Interviewer: The target is an AraC-type arabinose-binding/dimerisation domain-containing protein, possibly just one domain of it: MLCDVQALTGESPDSSAVLWKLAESGRQLDANLIRLPAGEHIATHAEPDLDVLVLVVTGDGVMNTPAEPLPLTAGVLLWLPHGSTRSITAGPGGLAYVTVHRRRPGMQIRRRSDPTP

The starting binder is a nanobody: EVQLVESGGGVVQPGGSLRLSCAASGFTFSSYTMYWYRQAAGIERELIAAISSEGLTYYVDSVKGRFTISRDNSENTMYLQMNSLRAEDTGLYYCARAGRVRRGGLRVVIMIWGQGTLVTVSS

Folding the sequences together gives this model.
Amino acid sequence: MLCDVQALTGESPDSSAVLWKLAESGRQLDANLIRLPAGEHIATHAEPDLDVLVLVVTGDGVMNTPAEPLPLTAGVLLWLPHGSTRSITAGPGGLAYVTVHRRRPGMQIRRRSDPTP
Amino acid sequence: EVQLVESGGGVVQPGGSLRLSCAASGFTFSSYTMYWYRQAAGIERELIAAISSEGLTYYVDSVKGRFTISRDNSENTMYLQMNSLRAEDTGLYYCARAGRVRRGGLRVVIMIWGQGTLVTVSS
């Protein structure tokens, strides 16, 4: 077991935070548990090279995409293809979710273990 | 069946007020976060306000201090009090909640929308 996501999200947040991240040596995936306080907004962005899975743990919110707004409620699992654009607004009670994506292979020096989304 | 019916739209002058209502049926209204969106001509729908099942509120900056979202769980109704209206507030106003539908044997989430109520702020 890597962490208890429900226990971690039960703590009072001060601001947006990465509550946990996958730090295992030799990992092929990066994963983050992210907490957004009520009404926090992540501006429109895309990952040009990464497909991203998003699992909502607690709270609610909305992900805006070019097609239509997608509700974010506990247990929702989303696949975000590389190059897709989205923004996130946390609901009035805040939002916590896990992101999972591959580690970027290639020309990077592999001596660091820090994940980057 | 889940239904959301907006009402209270109309034509007002700048600086005026309107109160929108969203009558809900077909679900346990008190258990859901409810949203107001608006859509101006030629623009995608934008979130403007939300209210949680516990009564916590959220507003986008452009409406903070002018709009007040509220709910009456005994009447299954959400409200949007709009004060100090401006020309840029003109648009079609929708109430919404999260919903689940079956698609290809899977349950997926979507927004469930009302039909919208038109607000026109004429100069």
């Amino acid at each position: 077991m890597l962490c208890d996501v429900q226990a971690l999200t039960g703590e009072s947040p001060d601001s947006s935070a990465v509550l946990w991240k996958l730090a295992e040596s030799g990992r092929q995936l990066d994963a983050n548990l992210i907490r957004l306080p009520a009404g926090e907004h992540i501006a429109t962005h895309a990952e040009p090279d990464l497909d991203v899975l998003v699992l909502v743990v607690t709270g609610d919110g909305v992900m805006n995409t070019p097609a239509e707004p997608l509700p974010l409620t506990a247990g929702v699992l989303l696949w975000l293809p590389h190059g897709s654009t989205r923004s996130i607004t946390a609901g009035p009670g805040g939002l916590a979710y896990v992101t999972v994506h591959r580690r970027r292979p290639g020309m990077q020096i592999r001596r660091r273990s820090d994940p980057t989304p | 069946e889940v239904q959301l019916v907006e009402s209270g739209g109309g034509v007002v002058q700048p600086g005026g007020s309107l109160r929108l209502s969203c009558a809900a049926s077909g679900f346990t209204f008190s258990s859901y976060t409810m949203y107001w969106y608006r859509q101006a001509a030629g623009i995608e729908r934008e979130l403007i306000a939300a209210i949680s099942s516990e009564g916590l509120t959220y507003y986008v900056d452009s409406v903070k201090g002018r709009f007040t979202i509220s709910r009456d769980n005994s009447e299954n109704t959400m409200y949007l009090q709009m004060n100090s209206l401006r020309a840029e507030d003109t648009g079609l106003y929708y109430c919404a909640r999260a919903g689940r539908v079956r698609r290809g044997g899977l349950r997926v989430v979507i927004m469930i929308w009302g039909q919208g109520t038109l607000v026109t702020v004429s100069s």

How does it sit?

Designer: The structures and outcomes here all come from computational prediction, not measurement. With each chain numbered sequentially, the binder's CDR2 gathers around target P92, while CDR3 lies over target P69, P71 and V76. In CDR1, T33 hydrogen-bonds to target D60 and Y35 rests against target V62. Framework residues add contacts with target P69 and T89.

Interviewer: What does L56→K do in the binder's CDR2?

Designer: It is expected to make little difference, so the starting sequence remains the working design. Both side chains lie against target P92, where lysine's carbon chain can probably stand in for leucine.

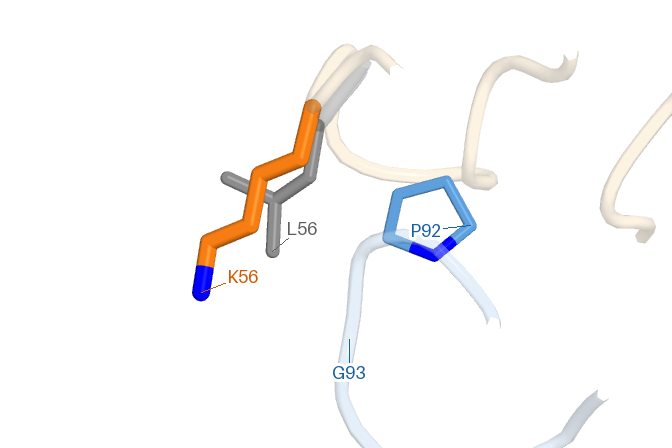
L56→K beside target P92 and G93, with the old side chain gray, the new one orange and target residues blue. Only one of the repeated predictions is pictured each time, with dashes for its possible hydrogen bonds; only those that persist from model to model count as bonds in the text.

Interviewer: And S31→R, in CDR1?

Designer: That is expected to hurt, and it is dropped. Serine has no consistent target contact, and the arginine design cannot be placed reliably, so the contacts offer no explanation.

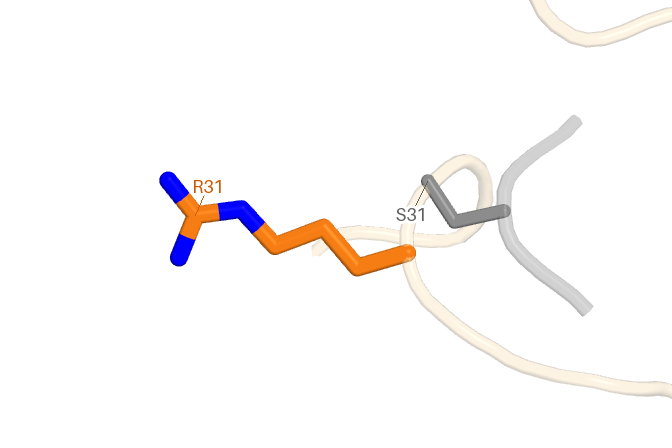
S31→R, with no target residue near enough to draw.

Interviewer: What about R100→K, in CDR3?

Designer: It is expected to hurt badly. Arginine hydrogen-bonds to target T73, whereas lysine leaves the binder's position uncertain. Both are positive, so arginine's reach or its forked hydrogen-bonding tip may be what matters. R100 stays.

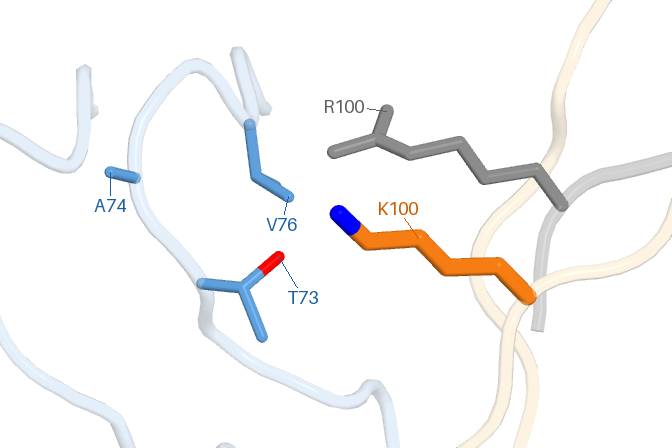
R100→K near target T73, A74 and V76.

Interviewer: How does Y35→N/L56→D fare, across CDR1 and CDR2?

Designer: The pair is expected to hurt a great deal and is discarded. The original residues cover target V62 and P92, and with the replacements no dependable pose emerges. Short polar groups may suit those nonpolar surfaces poorly, though neither mutation can be blamed separately.

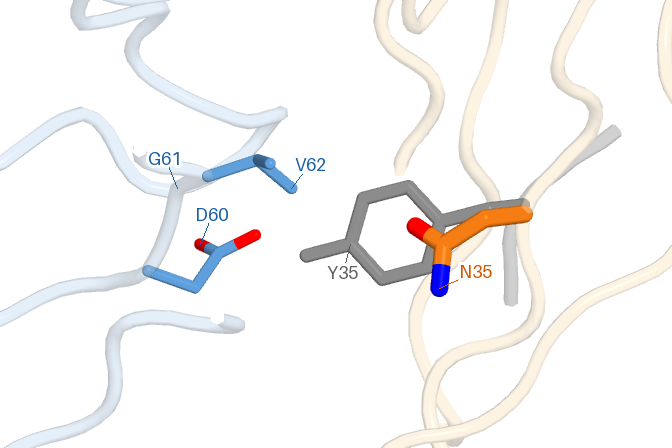
Y35→N near target D60, G61 and V62.

Interviewer: Suppose CDR2 takes T57→Q/Y58→W?

Designer: No real change is expected, and neither is kept. Binder position 57 only grazes target P92 either way. Tryptophan retains tyrosine's contacts with target G39, T89 and P92 and adds a hydrogen bond to the G39 backbone, but an extra bond need not improve a design.

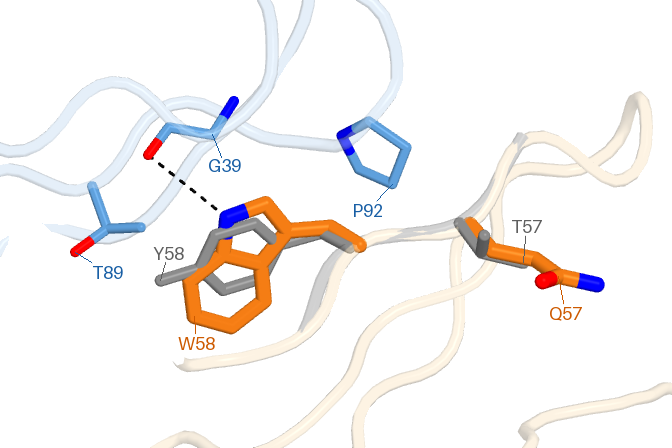
T57→Q/Y58→W with target G39, T89 and P92.

Interviewer: What happens with L56→K/R107→P?

Designer: This is expected to help, and it becomes the working design. Lysine keeps the contact with target P92, while CDR3 position 107 has no lasting contact before or after. Since L56→K alone is neutral, the proline seems responsible, by itself or together with lysine. It may restrict the loop to a useful shape.

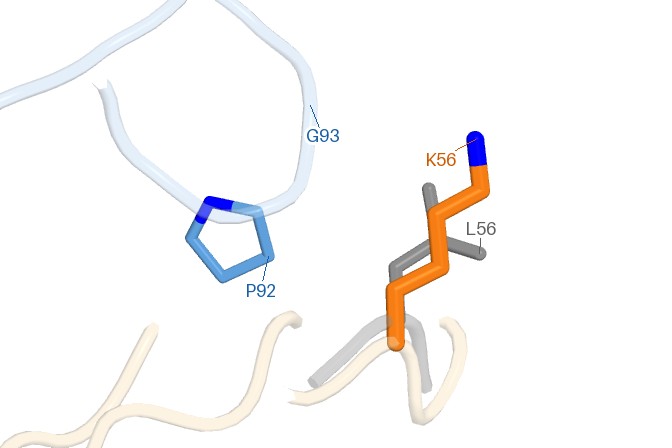
L56→K next to target P92 and G93.

Interviewer: From there, what of S31→K/I110→S?

Designer: Together they are expected to hurt, so they are left out. Binder position 31 still finds no steady partner, CDR3 position 110 loses its faint contact with target P71, and the binder shifts on the target. Isoleucine might support the loop, but the two effects cannot be separated.

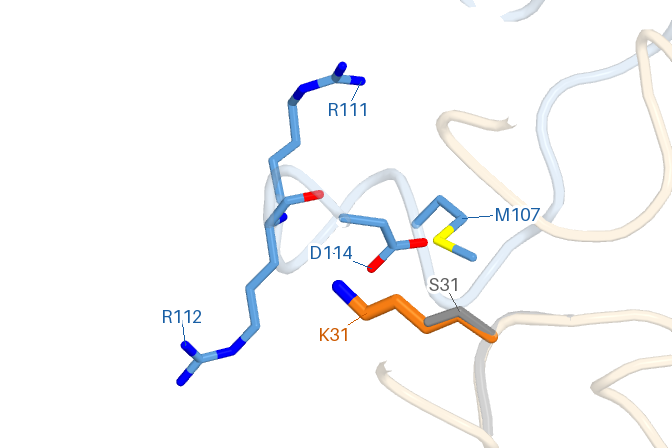
S31→K near target M107, R111, R112 and D114, with the old binder laid onto the new pose.

Interviewer: And Y32→D/V108→I, in CDR1 and CDR3?

Designer: These are expected to help, and both join the working design. Neither position consistently touches the target, before or after, so the contacts do not explain the gain. An effect on loop shape or charge is possible.

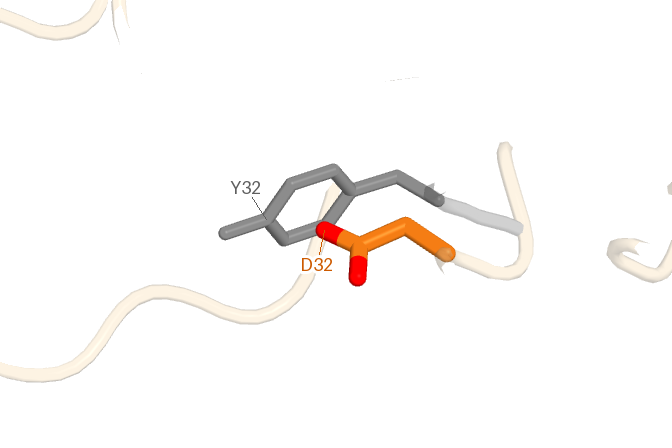
Y32→D, with no target residue within drawing distance.

Interviewer: What comes of K56→V/M111→W?

Designer: The expected effect is neutral, so the working design stands. Valine meets target P92 as lysine does. In CDR3, methionine lies against target V62 and P71. Tryptophan keeps both, reaches target P69 and L70, and hydrogen-bonds to the P69 backbone, yet the broader footprint brings the pair no clear gain.

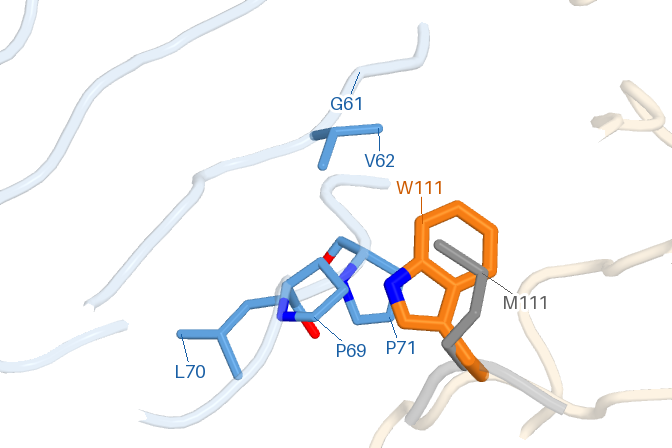
M111→W among target G61, V62, P69, L70 and P71.

Interviewer: How about Y58→M by itself?

Designer: It is expected to help and is carried forward. In the working design up to here, tyrosine contacts target G39 and T89. Methionine keeps G39 and exchanges T89 for target G91 and P92, while binder framework Y37 loses touch with target P69. A flexible nonpolar chain may follow this glycine-proline loop more closely than a rigid ring.

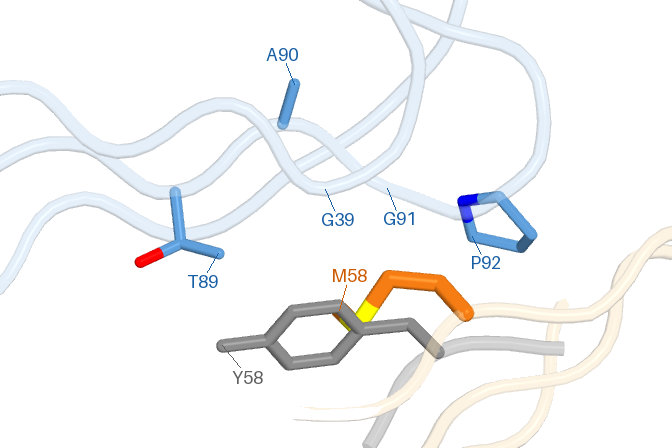
Y58→M with target G39, T89, A90, G91 and P92.

Interviewer: What does A50→F/I110→Y do?

Designer: It is expected to hurt severely and is set aside. In CDR2, alanine touches target P92, and phenylalanine extends to target G61, V62 and G91 as well. Binder Y37 regains target P69, but binder T33 no longer nestles against target D60 and P92. Binder position 110 still only brushes target P71. The ring at 50 may crowd T33 away, although the tyrosine could contribute too.

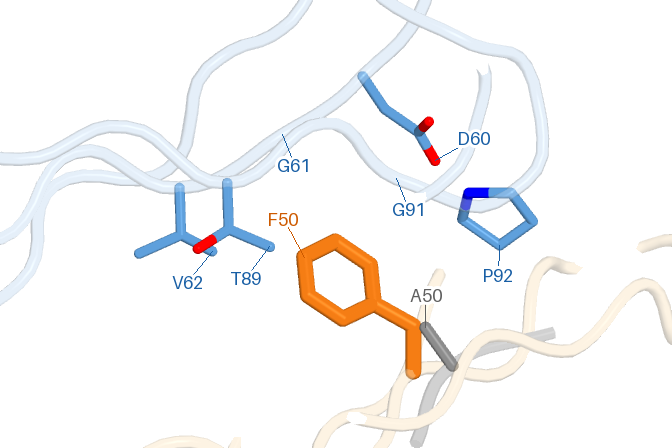
A50→F among target D60, G61, V62, T89, G91 and P92.

Interviewer: And T33→R/V109→K?

Designer: That design is expected to hurt greatly, so both originals stay. Threonine hydrogen-bonds to target D60 and fits against D60 and P92, while the CDR3 valine covers target P71 and V76. After the mutations, the binder has no trustworthy placement. Arginine may be too long, or lysine's charge unwelcome on a hydrophobic patch.

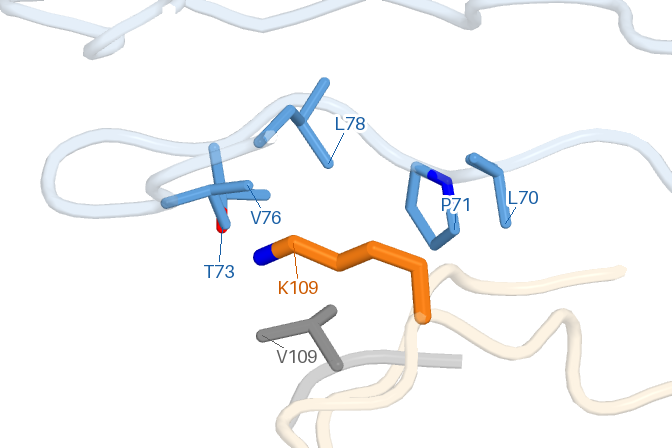
V109→K near target L70, P71, T73, V76 and L78, with the variant laid onto the earlier design's pose.

Interviewer: What about T57→M?

Designer: It is expected to leave things much as they are and is not adopted. Like threonine, methionine only skims target P92, suggesting a peripheral position. Binder Y37 recovers its contact with target P69, without evident benefit.

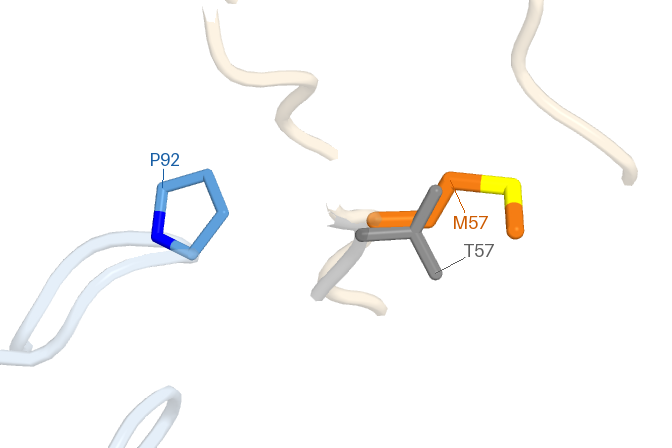
T57→M beside target P92.

Interviewer: How does K56→N/I108→R compare?

Designer: It is expected neither to help nor to hurt, so the working design is unchanged. Asparagine preserves the contact with target P92, and binder position 108 still lacks a stable partner, which may be why it tolerates a charge.

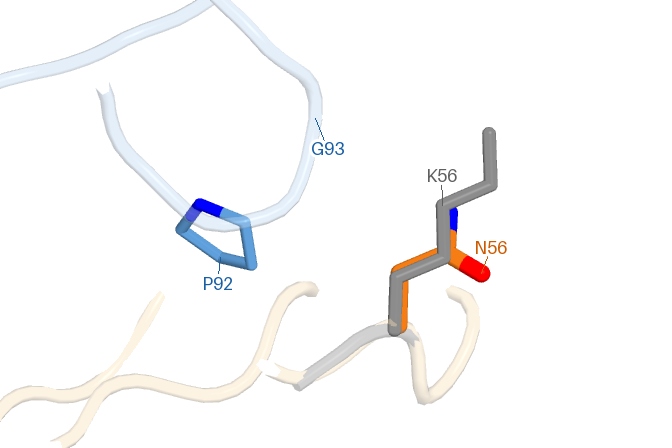
K56→N beside target P92 and G93.

Interviewer: What follows from Y35→P/I110→L?

Designer: The combination is expected to hurt and is not kept. Proline gives up tyrosine's contact with target V62, and binder K56 loses target P92. Leucine, like isoleucine, scarcely reaches target P71. Losing the aromatic ring or distorting the backbone with proline seems the likelier cause, though neither mutation is isolated.

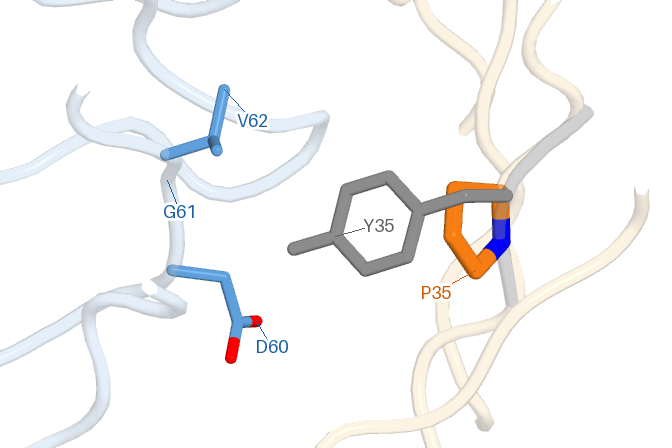
Y35→P near target D60, G61 and V62.

Interviewer: And T33→Y/I110→A?

Designer: They are expected to hurt, and the working design stays. Tyrosine still lies against target D60 and P92 but lacks threonine's hydrogen bond to D60. Binder Y35 loses target V62 as binder Y37 regains target P69, and alanine remains marginal at target P71. The missing bond and added bulk at 33 are plausible causes, but alanine may share the blame.

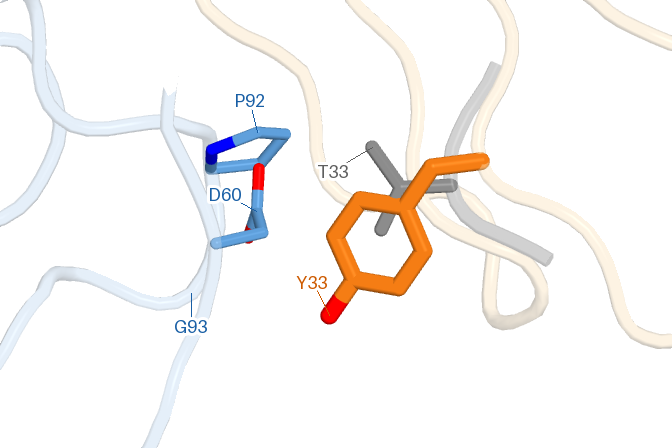
T33→Y with target D60, P92 and G93.

Interviewer: Which design comes out best overall?

Designer: The one carrying Y32→D/L56→K/Y58→M/R107→P/V108→I. Relative to the start, these mutations are expected to help greatly, and the interface is predicted with confidence. Its sequence is: EVQLVESGGGVVQPGGSLRLSCAASGFTFSSDTMYWYRQAAGIERELIAAISSEGKTMYVDSVKGRFTISRDNSENTMYLQMNSLRAEDTGLYYCARAGRVRRGGLPIVIMIWGQGTLVTVSS

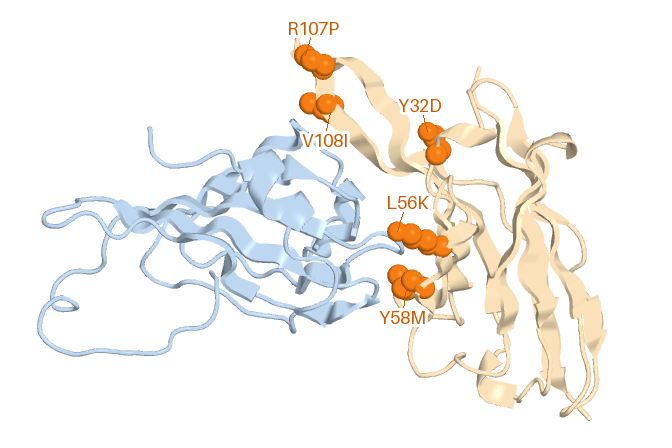
The whole final complex, with the target pale blue, the binder pale orange and side chains that differ from the start as orange spheres.

Interviewer: So what does this target want from a binder?

Designer: The predictions favor closely fitting, mostly nonpolar cover for its prolines and valines. Around target P92, that means small binder residues at A50 and S52 and a flexible methionine at 58, with binder L47 against target T89. Over target P69, P71 and V76, it means the binder's hydrophobic A98, V109, M111 and W113. Between those patches, they favor a compact hydrogen-bonding side chain at binder 33 for target D60, and an aromatic one at 35 for target V62.

Binder R100 looks worth keeping, although its bond to target T73 is not among the final contacts. Binder positions 56 and 57 accept several side chains, and loop positions without direct contacts can still matter, as P107 and the D32/I108 pair suggest. The predictions disfavor designs with a positive residue at binder 31. With the caution that the evidence comes from paired mutations, they also argue against bulk at 33 or 50, removing the ring at 35, and a charge at 109.